# Designing a minibinder for a NIL domain-containing protein from Cyanobacteriota

Target sequence: MQASTTDDNRLTQKRIRIRIPKQYHQDPVISRLISDYNLTVNITAAILGGNANGDGWFDLELRGTIANIRRSLDYLNELDLEIWNDAETDGW

Starting binder sequence: SKQRRILFNIAGLLLVDEGSPESTIEDEEDAEWFFYQFLGKADTDDEFLRNLSRFKRNVEELIKEYPDDEVLVRNRRRAIRLIDKLYEEVERRR

Predicted complex (target, then binder):
Amino acid sequence: MQASTTDDNRLTQKRIRIRIPKQYHQDPVISRLISDYNLTVNITAAILGGNANGDGWFDLELRGTIANIRRSLDYLNELDLEIWNDAETDGW
Amino acid sequence: SKQRRILFNIAGLLLVDEGSPESTIEDEEDAEWFFYQFLGKADTDDEFLRNLSRFKRNVEELIKEYPDDEVLVRNRRRAIRLIDKLYEEVERRR
């Protein structure tokens, strides 16, 4: 049962930008990336207030195993949030 | 409030090493909402303290992952000290 697991355990990083509406405050999205997907999250930029007026914009760097990052991106896509990844960096 | 001001200061430290003029957190209320997204939901002070500890560990891991980035290390260490201050503040009121 060990035929196909080792590539998913490699550490990598992925940069994303996410928009979270302030009305969405009952679902703390980013904290789950840390707690449920064992990711280290670096906050590289954030815009709250001002022109963002009701929404939070976050640039994040996710670090963890390929498997955990993949699962976390699947989770984020299920939330119907605006997420940008790969397009700006094309890291893979 | 004192809690909100501490959170506002932590947010500033976490964002300062981006060097990006796009990063803005305009007031303490926005900072509190910012940290809700990172700390998680907490209905009790005990939950909040656990969330602070988890977030602190995340910051500590960033220091280990980027040990040569002097600005990140400095600002993250300062953020950890403010997280500890907030922890003490909440613990005192329980």

All structures and changes in binding described here are computed predictions, not measurements.

## 1. R54Y

R54Y in the binder's helix 3 weakens predicted binding. Arginine lies against target I34 and S35, whereas tyrosine makes no lasting contact. The rigid ring probably cannot follow the path of the long, flexible arginine. The starting design remains the current lead.

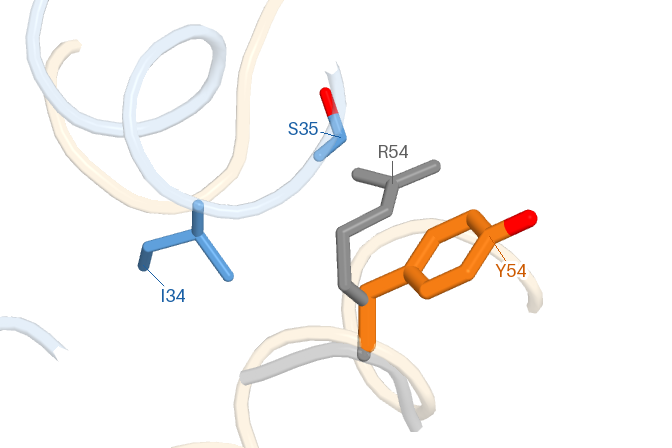
R54Y near target I34 and S35, with the old side chain in gray, the new one in orange and target residues in blue. These views use one predicted model apiece and draw its polar contacts as dashes; the text goes by what most predictions agree on, which may be fewer bonds.

## 2. E26M

The loop mutation E26M leaves predicted affinity essentially unchanged and is not kept. Glutamate touches target G49 and hydrogen-bonds to the backbone of G50, while methionine only grazes target L48. The lost contacts apparently contribute little.

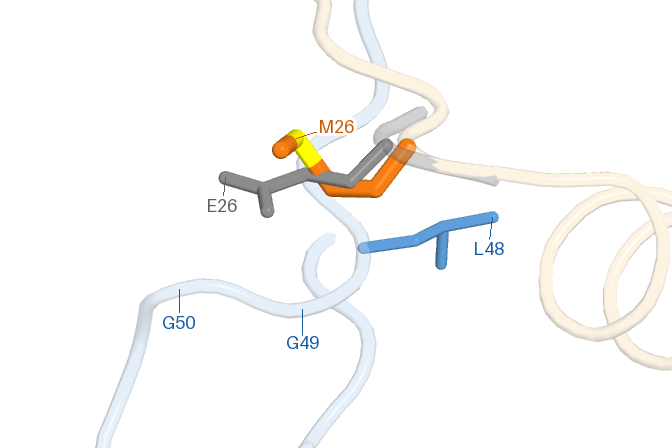
E26M beside target L48, G49 and G50.

## 3. L15Q and L62M

With L15Q in helix 1 and L62M in helix 3, the modelled interaction gets weaker, and both are dropped. L15 covers target I43, A45 and A46, but glutamine reaches only A46. M62 keeps leucine's contacts with target T40, V41 and N42. Putting a polar group on a nonpolar patch at position 15 is the likelier cause, although neither mutation is tested alone.

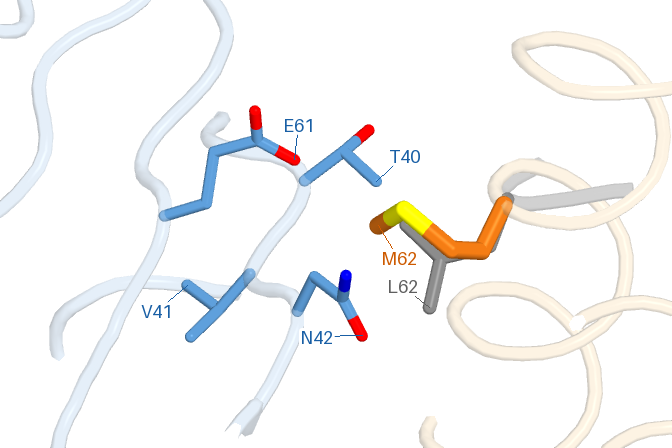
L62M with target T40, V41, N42 and E61.

## 4. Y36R

Y36R in helix 2 has a neutral predicted effect, so the current lead stands. Tyrosine rests on target H25 and P28 and hydrogen-bonds to the H25 backbone. Arginine merely brushes P28, and the contacts do not explain why this costs so little.

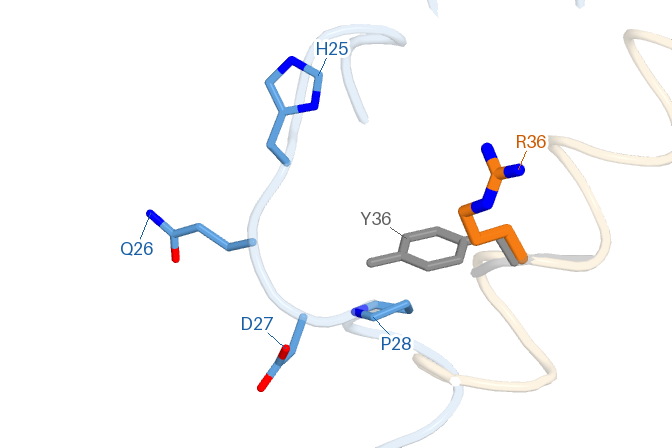
Y36R next to the target loop from H25 to P28.

## 5. K41R

Predicted binding holds steady with the loop mutation K41R. Lysine hardly reaches target P28, while arginine hydrogen-bonds to the backbone of target H25. A bond at the rim may gain little over bonding to water, and binder L15 also loses touch with target I43. The variant is set aside.

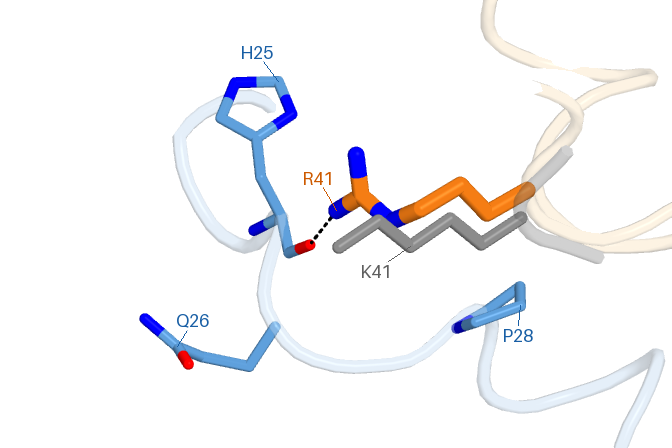
K41R near target H25, Q26 and P28.

## 6. F38L

F38L in helix 2 increases predicted affinity and gives a new current lead. Phenylalanine contacts target I30, I43, F58 and L60; leucine retains only I30 and I43. Nearby, binder Q37 trades packing against target I30 for P28. A smaller hydrophobic side chain may let the helix settle more comfortably, despite touching less of the target.

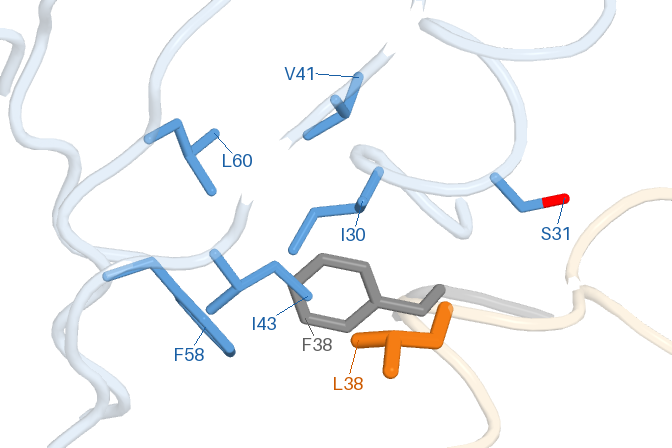
F38L among target residues including I30, I43, F58 and L60.

## 7. L62N

With L62N in helix 3, predicted binding is stronger, and this variant becomes the current lead. Leucine lies over target T40, V41 and N42. Asparagine still touches N42 and hydrogen-bonds to the V41 backbone, while binder R76 gains a bond to the backbone of target I43. A short amide plausibly suits this strand because it satisfies backbone polar groups that leucine can only cover.

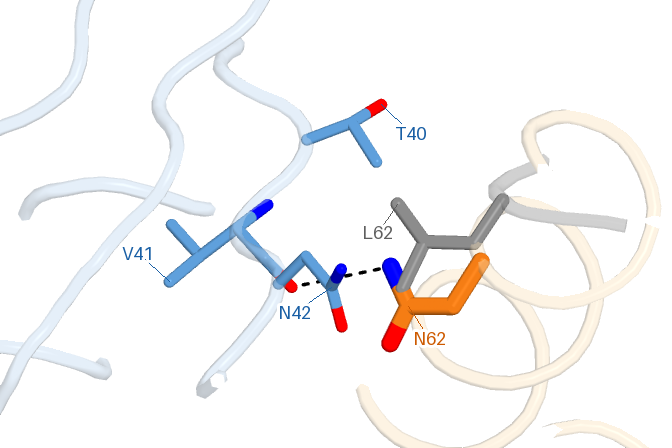
L62N alongside target T40, V41 and N42.

## 8. R54Y and E65L

Combining R54Y and E65L, both in helix 3, brings a large predicted loss, and neither is kept. Y54 gives up arginine's packing against target I34 and S35, as well as the hydrogen bond R54 now makes to target S31. L65 keeps glutamate's contact with target R63 and adds T40. R54Y is already unfavorable alone in variant 1, so it probably contributes, but the share of E65L is unknown.

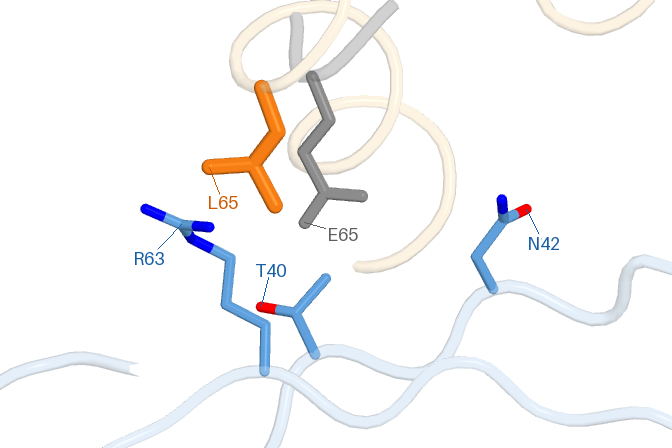
E65L with target T40, N42 and R63.

## 9. E61D

Predicted affinity stays about the same with E61D in the binder's helix 3. The shorter aspartate keeps the charge but almost loses glutamate's contact with target T40, which suggests that this contact is minor. The current lead keeps its glutamate.

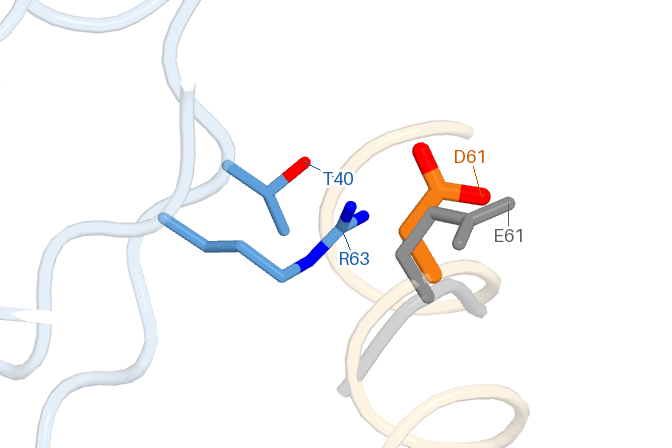
Binder E61D near target T40 and R63.

## 10. D17Q and Y36F

The loop mutation D17Q and the helix 2 mutation Y36F together give a predicted gain, and both enter the current lead. Aspartate scarcely reaches target I43 and T44. The longer, neutral glutamine hydrogen-bonds to target N42 and the I43 backbone and rests against T44. F36 loses tyrosine's contact and hydrogen bond with target H25 but stays on D27 and P28. The new bonds from Q17 are an attractive explanation, though the two effects cannot be separated.

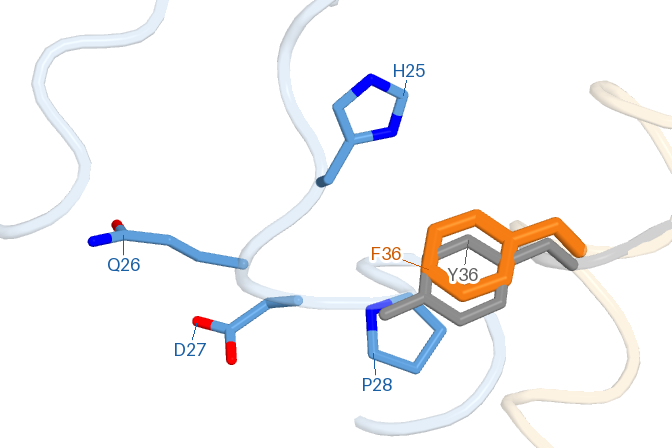
Y36F beside target H25, Q26, D27 and P28.

## 11. E65N

E65N in helix 3 makes no appreciable difference to the modelled interaction and is not adopted. Asparagine lies against target R63 just as glutamate does, so a negative charge seems unnecessary here.

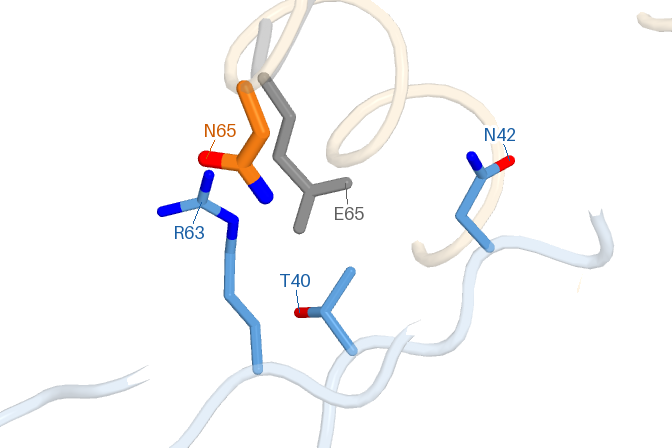
E65N with target T40, N42 and R63.

## 12. Q17K and E65R

Predicted binding is much weaker with Q17K and E65R, and the current lead is unchanged. Lysine loses glutamine's hold on target N42, I43 and T44, while R65 brings a positive charge close to target R63. Lost hydrogen bonds and charge repulsion could both contribute.

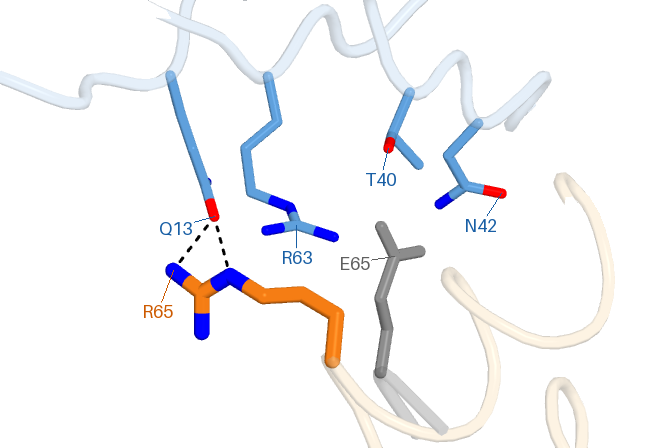
E65R near target Q13, T40, N42 and R63.

## 13. Q17R and G40P

For the loop mutations Q17R and G40P, the predicted effect is strongly negative, and both are discarded. Like lysine, R17 finds no stable contact with the target. P40 sits more closely against target P28 and S31 than glycine does, but proline also restricts the backbone. Losing the Q17 amide is common to this variant and the previous one, which makes it a suspect without proving it responsible.

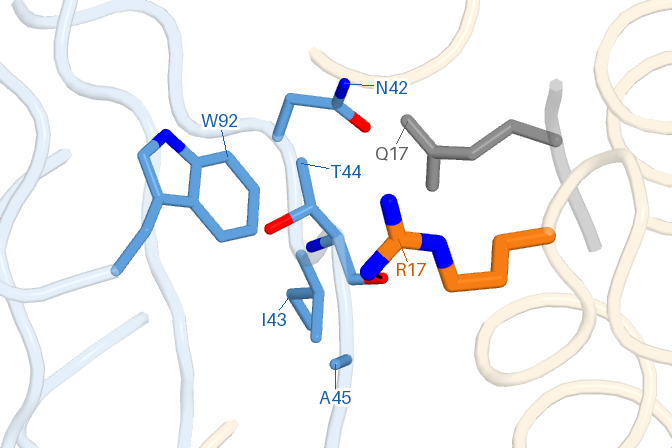
Q17R with target residues including N42, I43, T44 and A45.

## 14. L39Y

L39Y in helix 2 sharply decreases predicted affinity, so leucine stays. Both residues hydrogen-bond to target S31 through their backbone, and the contacts offer no clear explanation. The bulkier ring may disturb the binder's own packing.

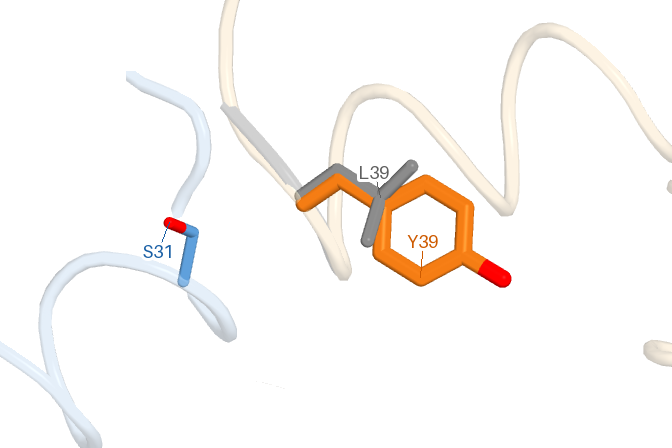
L39Y next to target S31.

## 15. I25Q and Q37H

With I25Q in a loop and Q37H in helix 2, the modelled interaction gets far weaker, and the variant cannot be placed reliably on the target. In the current lead, which is retained, I25 rests on target L48. Q37 touches target I20 and P28, hydrogen-bonds to the backbone of D27 and V29, and bonds through its own backbone to I30 and S31. Histidine may not reproduce the amide's bonds, and Q25 may suit L48 poorly, but the new contacts are unknown.

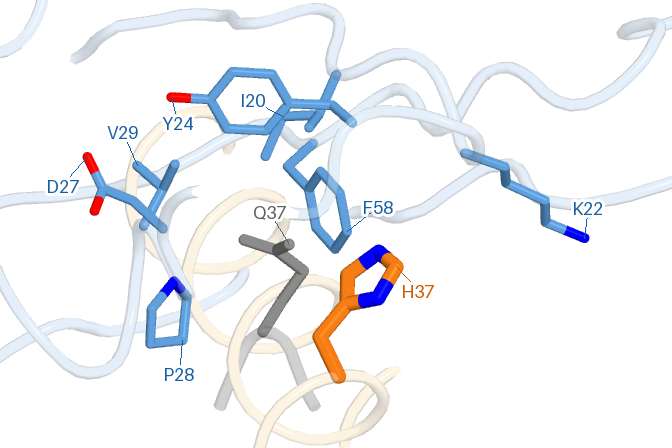
Q37H laid onto the earlier design's pose, with target residues including I20, D27, P28 and V29.

## 16. S23T and L38M

The loop mutation S23T, paired with L38M in helix 2, produces a predicted loss, and neither is carried forward. Serine hydrogen-bonds to the backbone of target A46, which threonine only skims; its extra methyl group may misalign the hydroxyl. M38 touches target I30 and I43 as leucine does. Binder Q17 also loses its bond to target N42, and the cause cannot be pinned on either mutation.

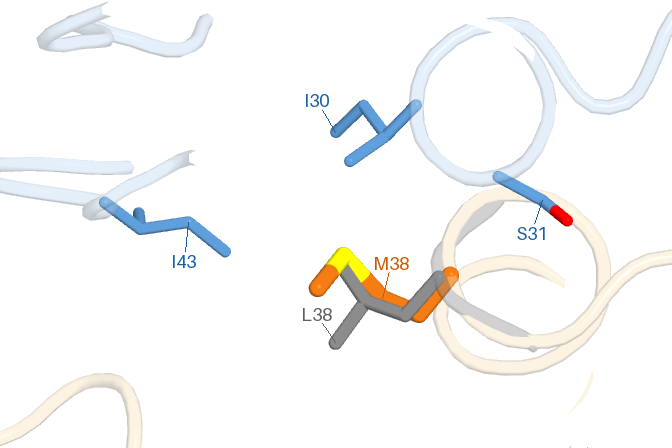
L38M with target I30, S31 and I43.

## 17. S20N and N62E

Predicted affinity falls steeply with S20N in a loop and N62E in helix 3, so both are rejected. N20 loses serine's hydrogen bond to the backbone of target T44. E62 bonds to target N42 instead of the V41 backbone, and binder R76 loses its own bond to N42. A carboxylate cannot donate a hydrogen bond as an amide can, which may matter here, though both mutations remove a bond to the target backbone.

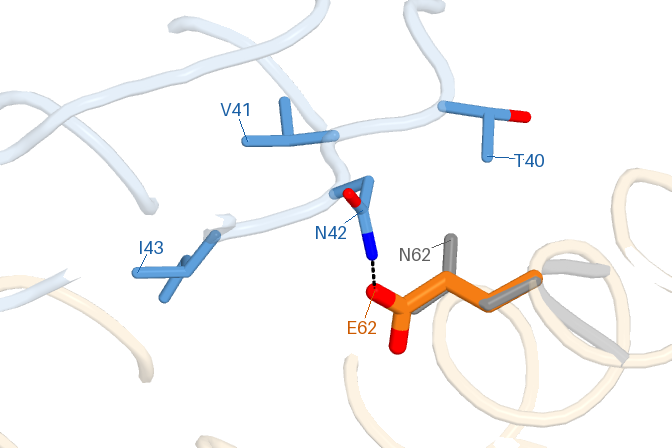
N62E along the target strand from T40 to I43.

## 18. F36N

F36N in helix 2 weakens the modelled interaction, and phenylalanine is retained. Its ring lies against target D27 and P28, whereas asparagine has only a glancing contact with P28. Binder Q37 loses P28 too. Lost packing is a plausible cause, but arginine is tolerated in variant 4 with similarly little contact, so a ring may not be essential. Asparagine's poor fit to helices may also play a part.

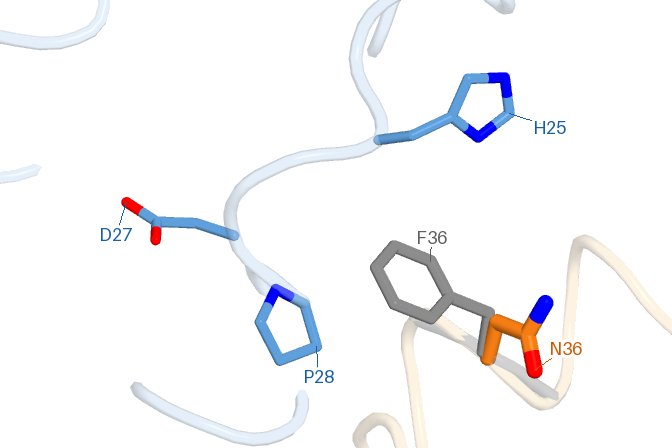
F36N near target H25, D27 and P28.

## The final design

The best design is variant 10, which carries D17Q, Y36F, F38L and L62N. Its predicted binding is much stronger than that of the starting design, and its interface is modelled with confidence.

Final binder sequence: SKQRRILFNIAGLLLVQEGSPESTIEDEEDAEWFFFQLLGKADTDDEFLRNLSRFKRNVEENIKEYPDDEVLVRNRRRAIRLIDKLYEEVERRR

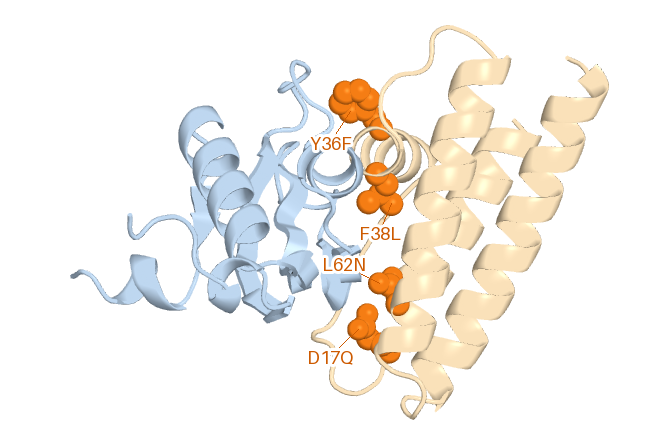
The final complex, with the target in pale blue, the binder in pale orange and the side chains that differ from the start as orange spheres.

## What this target wants from a binder

The predictions favor a hydrophobic center. Binder W33 and F34, neither of which is varied, cover a patch that includes target I20, I43, L48 and F58. Binder L15 lies on target I43, A45 and A46, and I25 on target L48. Leucine is preferred to phenylalanine at position 38, and phenylalanine to asparagine at 36.

Around this center, the models favor neutral polar side chains that bond to the target's backbone. The clearest case is binder N62, facing target V41. Binder Q17, S20 and S23 continue the pattern at target I43, T44 and A46, and Q37 does the same at target D27 and V29, although these are only changed in pairs with other mutations. R54 is worth keeping against target S31, I34 and S35.

The predictions argue against tyrosine at binder positions 39 and 54. With less certainty, they also disfavor positive charge at 17 or 65, glutamate at 62, glutamine at 15 or 25, histidine at 37, proline at 40 and enlarging the serines at 20 and 23. Positions 26, 41 and 61 tolerate the substitutions tried, as does 65 with asparagine. Throughout, a side chain's fit is a better guide to predicted binding than how much of the target it touches.